Interviewer: The target is 4-carboxymuconolactone decarboxylase from Mycobacteriales: MSDDSRFGDAVQAGLRVRREVMGDEFVDRALARTEGTASQVMQEFVTEHAWDAVWNRPGLDRRSRSLVNLGMLIALRAHGELRGHVRGALRNGLTREEIVEVVVQATAYCGAPAGLSAMTVVQEVFDETD

The starting design is an 87-residue minibinder: SEDDEEDDAFDKEHVGYLPPAGQKARQALRAAQRAFVADPSDENSQAFMNAIVPQIELFKASKDEKAKEVMAIIILRAIFKHGDADI

Co-folded model of the target and the binder:
């Protein structure tokens, strides 16, 4: 069982938002997989410097941040991260239709191969939750 | 490559803020990234991951806020380029 209180304040703040966006199971799995390895410092760094430092900023709500993130991950062809963030977007209140619209938008600006590849990942996540 | 062009432009503007050890760590990180992108084997994936750790350690040790800003960008871009789905 993960005890987040073992981390410094900024990492704990990042874990709170990361759990709210991505879900407890996702975060617990990531922390357990890397605990006691060299990769633990990377987990803590991302948690503090992406999750706390960016996702906790008030200038965009979490729903909007998920939309922006999905578009960027499609463009980068970062399919592992895209899969996780499609799940996160659903948790943040995005509908399946809205997520598909991000893929449609990306097809126009990133090209049809990027859009088709992204849609495969999106459909796989949708199939998981059916 | 587009990655090399982007990294060259970034480094031209920013790498001078890093101490010599940070510049050396940046060079090693770029080399490991190129190897991983060209051949995403388990061996190259691990080498890329291992090349990020020294940059994180230098970030944690630094009291120079501008250097820390530059290092944080380098580190985050590398972690996301590596593509571990649980990060």
């Amino acid at each position: 069982m993960s005890d987040d209180s073992r981390f410094g304040d900024a990492v704990q703040a990042g874990l709170r938002v990361r759990r709210e966006v991505m879900g407890d199971e996702f975060v617990d799995r990531a922390l357990a997989r890397t605990e006691g390895t060299a990769s633990q410092v990377m987990q803590e760094f991302v948690t503090e410097h992406a999750w706390d430092a960016v996702w906790n900023r008030p200038g965009l709500d979490r729903r909007s941040r998920s939309l922006v993130n999905l578009g960027m991950l499609i463009a980068l062809r970062a399919h592992g991260e895209l899969r996780g963030h499609v799940r996160g977007a659903l948790r943040n209140g995005l509908t399946r239709e809205e997520i598909v619209e991000v893929v449609v938008q990306a097809t126009a600006y990133c090209g049809a191969p990027a859009g088709l590849s992204a849609m495969t990942v999106v459909q796989e996540v949708f199939d998981e939750t059916d | 490559s587009e990655d090399d062009e982007e990294d060259d432009a970034f480094d031209k503007e920013h790498v001078g803020y890093l101490p010599p050890a940070g510049q050396k760590a940046r060079q090693a990180l770029r080399a490991a990234q190129r190897a991983f992108v060209a051949d995403p084997s388990d061996e190259n994936s691990q080498a890329f991951m291992n090349a990020i750790v020294p940059q994180i350690e230098l970030f944690k040790a630094s009291k120079d806020e501008k250097a820390k800003e530059v290092m944080a960008i380098i580190i985050l871009r590398a972690i996301f380029k590596h593509g571990d789905a649980d990060i």

Where do they meet?

Designer: Binder helices 3 and 4 lie against a largely hydrophobic helical patch formed by target V41, M42, F45, V46 and H49. The binder's tail, D84 to I87, reaches polar target residues, including R18, R33, Q43 and E81. Every effect reflects how a prediction model rates the interface, so structures and outcomes are computed, not measured.

Interviewer: What does I75M+I87Y do?

Designer: Binder I75 rests on target F45, while I87 touches target V46 and hydrogen bonds through its backbone to R18. The variant is predicted to bind more weakly than the start. It has no reliable pose, so neither mutation can be singled out.

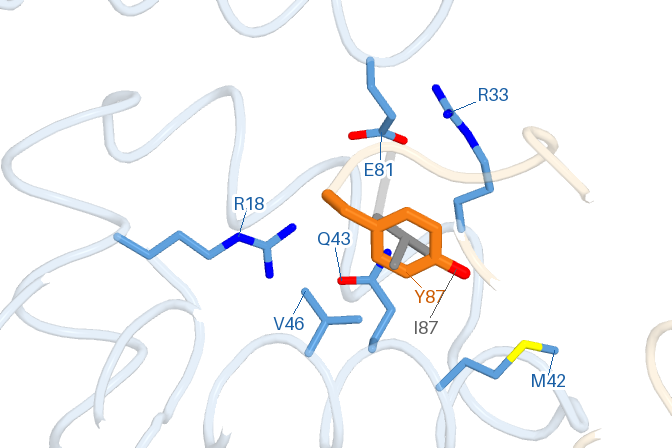
I87Y is shown with target R18, R33, M42, Q43, V46 and E81, with the old side chain gray, the new one orange and target residues blue. In every panel, a dashed line is a polar contact in that particular model; the text goes by what most predictions agree on, which may be fewer bonds.

Interviewer: And I56L, in helix 3?

Designer: I56 sits against target V41, M42 and F45. Predicted affinity falls, and the binder's placement becomes uncertain. Leucine is the same size but branches farther from the backbone, so shape probably matters here.

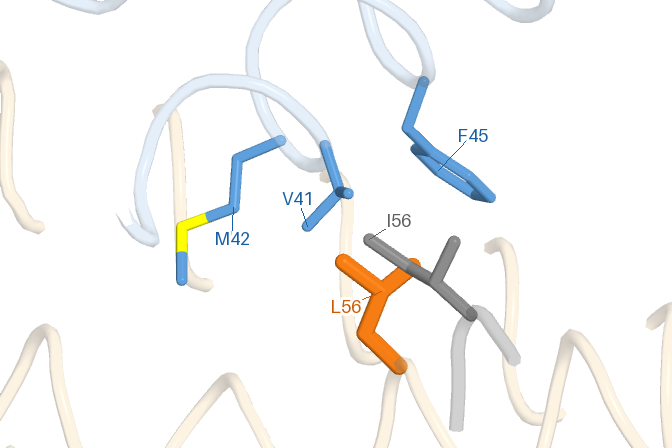
I56L is shown with target V41, M42 and F45.

Interviewer: What about A72L+I75E+L76K?

Designer: In binder helix 4, A72 grazes target F45, I75 leans on it, and L76 meets both F45 and H49. The predicted effect is strongly negative, with no dependable pose. Putting two charges against an aromatic patch is a plausible cause, though the mutations are not separated.

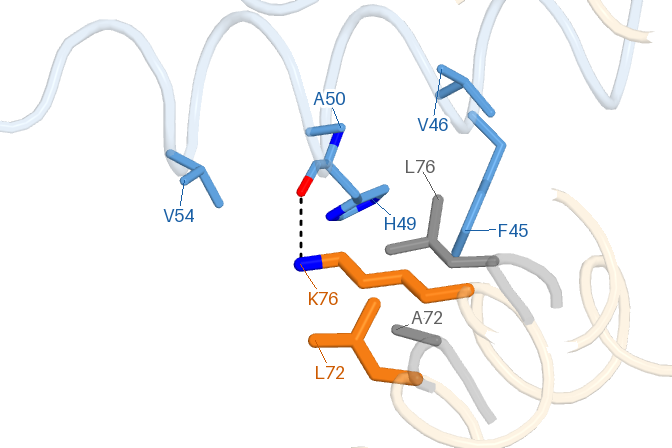
L76K and A72L appear with target F45, V46, H49, A50 and V54.

Interviewer: How does K60V+L76V+D84H fare?

Designer: Binder K60 brushes target V41, and binder L76 contacts target F45 and H49. D84 makes a salt bridge to target R33 and a backbone hydrogen bond to E81. This variant is predicted to bind far worse, so the start remains the running best. No trustworthy pose shows why, but valine's shorter reach and the missing charge could both contribute.

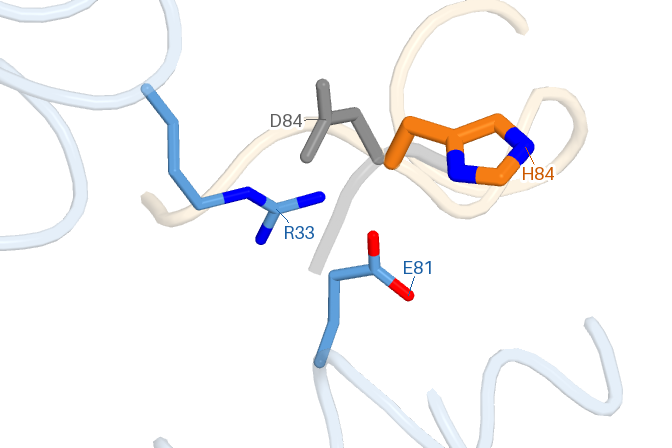
D84H is drawn beside target R33 and E81.

Interviewer: What happens with A72K?

Designer: The alanine only just reaches target F45. Predicted affinity rises sharply, making this the running best. K72 lies against target F45 and H49, suggesting that its long hydrocarbon stem covers rings that alanine leaves exposed. The tail also shifts: A85 replaces D86 in bonding to target Q43, while D84 loses its bond to target E81 and A85 leaves target G80.

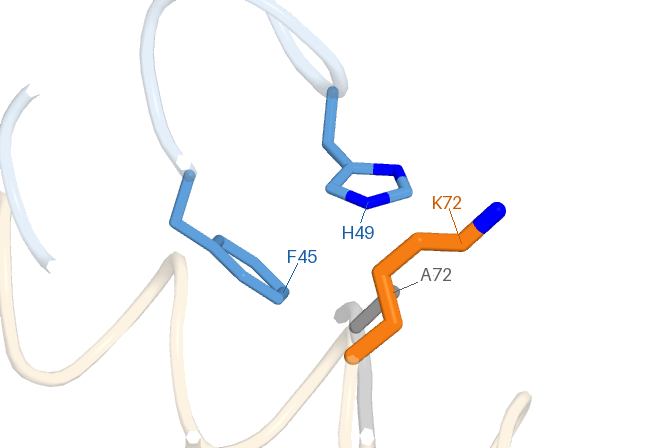
A72K is shown with target F45 and H49.

Interviewer: With K72 carried forward, what does D84Y+A85F do?

Designer: D84 now only skims target R33 and Q43, and the A85 backbone bonds to target R18 and Q43. The pair is predicted to bind worse. F85 reaches target M42, but Y84 finds no stable partner. Binder F80 gains target V46 and A50, while binder L76 loses target H49 and I87 loses a backbone bond to target H85. The bulkier tail may displace useful contacts.

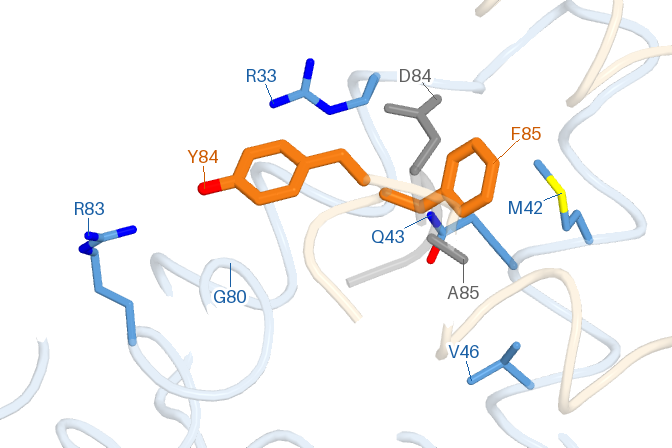
A85F and D84Y appear with target R33, M42, Q43, V46, G80 and R83.

Interviewer: And the step V53M+I79Y+F80Y?

Designer: V53 touches target A38 and V41, I79 covers target M42, F45 and V46, and F80 meets target L73, L76 and E81. Predicted affinity falls steeply. M53 keeps its partners, but Y79 loses F45 while gaining a hydrogen bond to target Q43, and Y80 retains only E81. The tyrosines may fit these nonpolar surfaces poorly, though neither is tested alone.

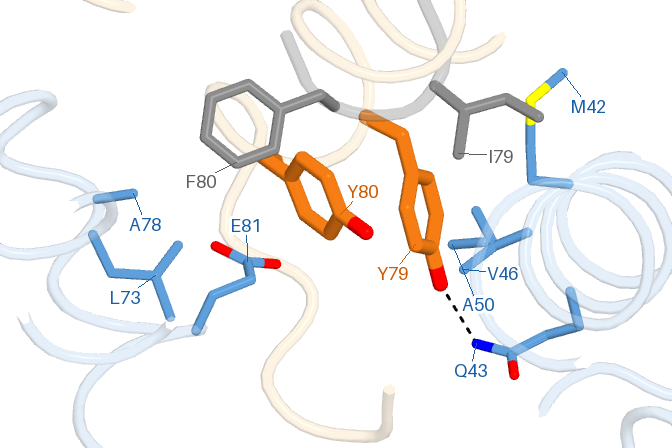
I79Y and F80Y are drawn with target M42, Q43, V46, A50, L73, A78 and E81.

Interviewer: What about F59H?

Designer: Binder F59 lies against target F45 and H49. Predicted binding is essentially unchanged, and the running best keeps phenylalanine. H59 touches only F45, so this position's contact with H49 seems dispensable.

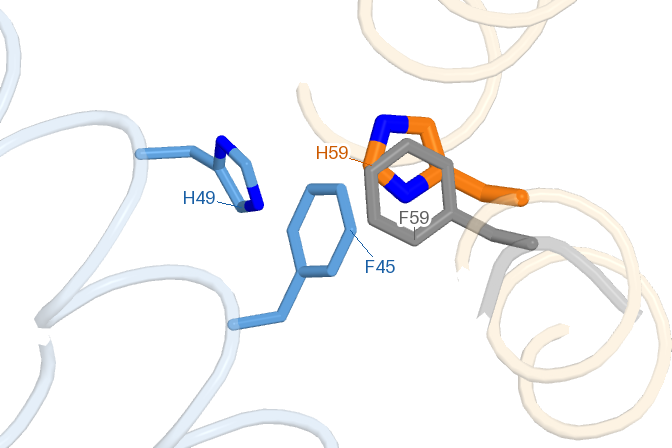
F59H is shown with target F45 and H49.

Interviewer: And F59L?

Designer: Leucine replaces that same ring beside target F45 and H49, and the predicted effect is negative. L59 keeps F45, while binder M49 gains target A38 and V53 loses target V41. Since histidine also gives up H49, the likelier problem is the absence of a flat ring.

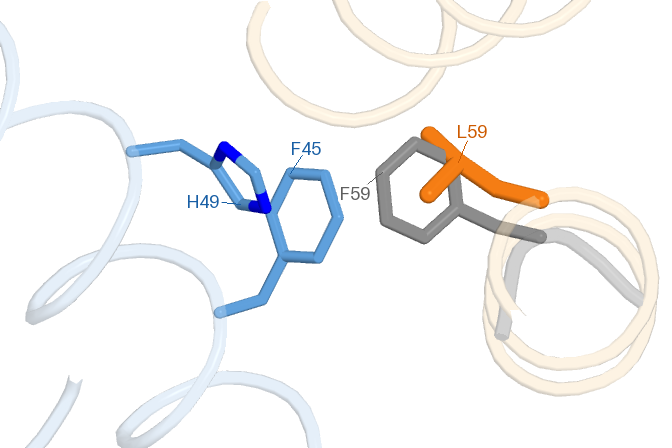
F59L appears beside target F45 and H49.

Interviewer: What comes of K72Y+L76I?

Designer: Both binder residues contact target F45 and H49. The variant is predicted to bind much more weakly. Both replacements still touch F45, but neither packs against H49, although Y72 hydrogen bonds to its backbone. That bond apparently cannot make up for the altered packing.

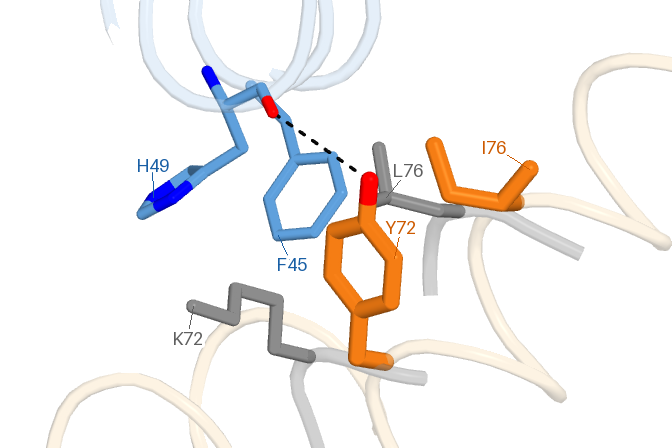
K72Y and L76I are shown with target F45 and H49.

Interviewer: How about L76T alone?

Designer: The binder's leucine spans target F45 and H49. With threonine, predicted affinity falls. T76 scarcely reaches F45, binder K72 loses both rings, and V53 loses target V41. Leucine may therefore help seat its neighbours as well as supply contacts of its own.

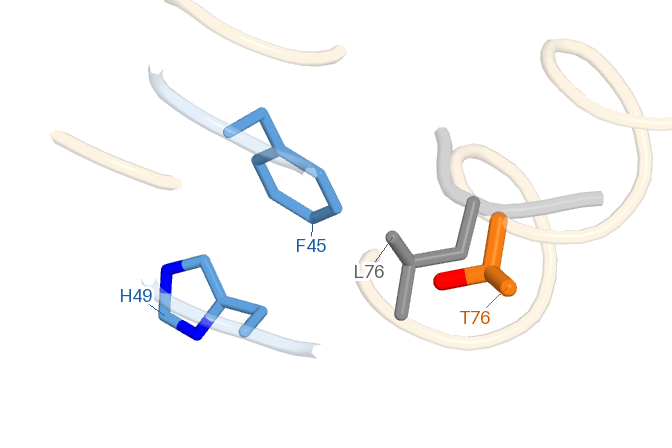
L76T is drawn with target F45 and H49.

Interviewer: Back in helix 3, what does F59I do?

Designer: It removes the phenylalanine that meets target F45 and H49, and the design is predicted to bind worse. I59 contacts only F45, just as leucine and histidine do. The contacts do not distinguish the three, but only histidine is aromatic, which suggests a preference for a ring.

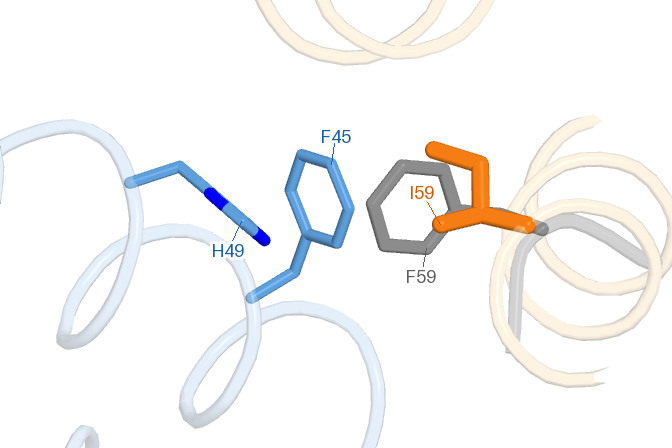
F59I is shown beside target F45 and H49.

Interviewer: And D86A, in the tail?

Designer: D86 forms a salt bridge with target R33, touches F26 and bonds through its backbone to R18. The predicted effect is about neutral, and D86 stays. A86 makes only glancing contact with target R18 and Q43. The salt bridge seems to add little, perhaps because water competes for charges on a loop.

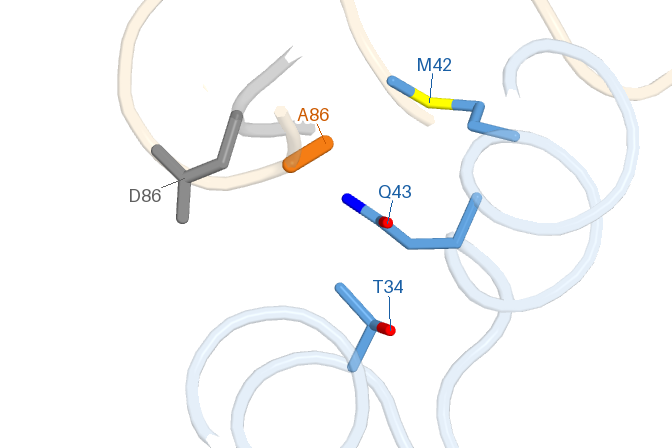
D86A is shown with target T34, M42 and Q43, with the old binder overlaid on the new pose.

Interviewer: What does K72R change?

Designer: The lysine lies along target F45 and H49. Predicted affinity holds roughly level, so K72 is kept. R72 covers both rings and adds a hydrogen bond to H49, while the tail loses backbone bonds to target Q43 and H85. Either long, flexible, positive side chain appears to serve.

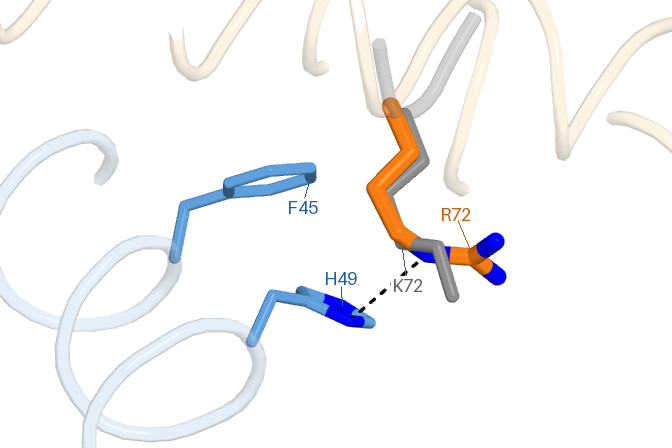
K72R appears with target F45 and H49.

Interviewer: What about G22E+I79A?

Designer: G22, in binder helix 2, has no lasting target contact, while I79 covers target M42, F45 and V46. The pair is predicted to bind more tightly and becomes the running best. E22 also lacks a steady partner, and A79 keeps only M42. Elsewhere, binder M49, H82 and D84 gain target A38, M42 and S39 respectively, while V53 loses target V41 and A85 loses its bond to target Q43. The interface may resettle, or glutamate may stabilize the helix better than glycine; the contacts leave that open.

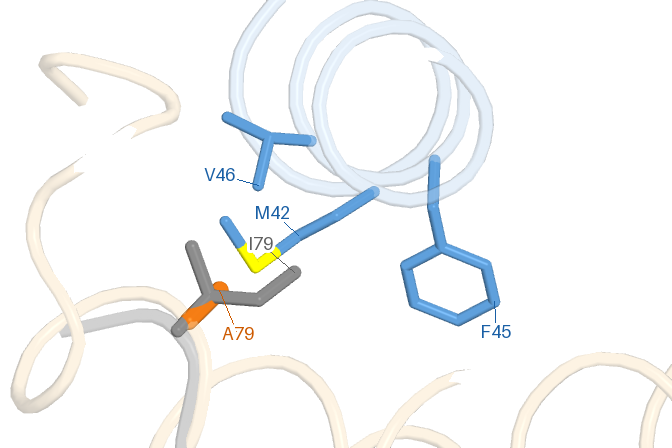
I79A is drawn with target M42, F45 and V46.

Interviewer: From there, how does I75W+L76V+H82Y fare?

Designer: Binder I75 touches target F45, binder L76 spans target F45, V46 and H49, and H82 meets target M42. The predicted effect is large and negative, and no reliable pose emerges. Crowding by larger rings or the loss of leucine could be responsible.

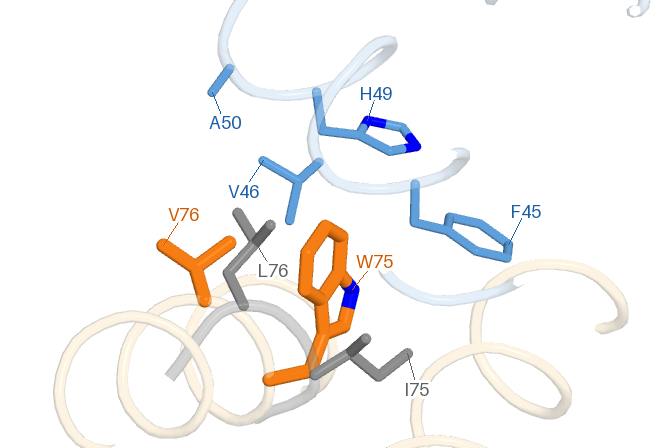
I75W and L76V are shown with target F45, V46, H49 and A50.

Interviewer: And the step M49I+A79I+A85V?

Designer: M49 contacts target A38, S39 and M42, and A79 touches M42. A85 sits against target M42, Q43 and V46, with a backbone bond to R18. This combination is predicted to bind better, so all three enter the running best. I49 keeps A38 and M42, I79 regains target F45 and V46, and V85 keeps the packing without the R18 bond. Fuller hydrophobic packing may outweigh the losses, which include binder D86 giving up its salt bridge and approaching the like charge of target E81. No single mutation can take the credit.

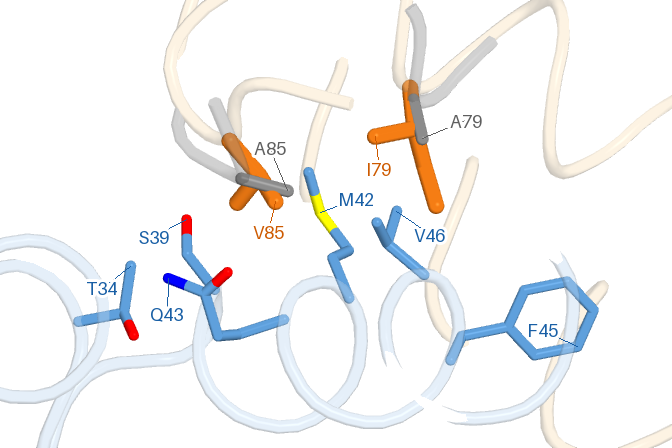
A85V and A79I appear with target T34, S39, M42, Q43, F45 and V46.

Interviewer: What does I87M do?

Designer: I87 touches target V46 and makes a backbone bond to target H85. Predicted affinity rises, and the mutation is kept. M87 still meets V46, but its backbone bonds now go to target W51 and E81. The unbranched side chain may let the end of the tail settle more comfortably.

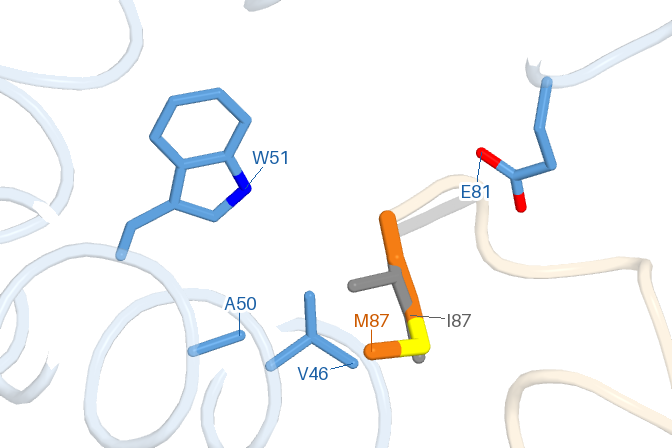
I87M is shown with target V46, A50, W51 and E81.

Interviewer: Which design comes out best overall?

Designer: The one carrying G22E+M49I+A72K+A85V+I87M. It is predicted to bind far more tightly than the start, with a confidently modelled interface. Its sequence is: SEDDEEDDAFDKEHVGYLPPAEQKARQALRAAQRAFVADPSDENSQAFINAIVPQIELFKASKDEKAKEVMKIIILRAIFKHGDVDM

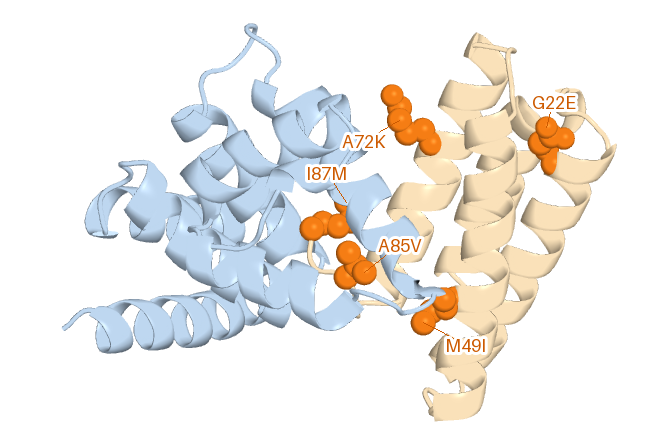
The whole final complex has the target in pale blue and the binder in pale orange, with side chains that differ from the start as orange spheres.

Interviewer: So what does this target want from a binder?

Designer: The predictions favor close coverage of target F45 and H49. On the binder, that means lysine or arginine at 72, an aromatic ring at 59 and leucine at 76, with I75 alongside. They also favor hydrophobic packing over target A38, V41, M42 and V46, supplied by binder I49, I52, V53, I56 and I79, although alanine at 79 also features in a favorable pair. Binder F80 extends the interface to target L73 and L76. In the tail, they favor methionine at 87 near target V46 and accommodate valine at 85, while the charge at 86 appears optional.

They argue against leucine at binder position 56, leucine or isoleucine at 59, and threonine at 76. Combinations that put charges at 75 and 76, or tyrosines at 79 and 80, or aromatic rings at 84 and 85, are also predicted to bind worse, as is every variant here that replaces binder L76.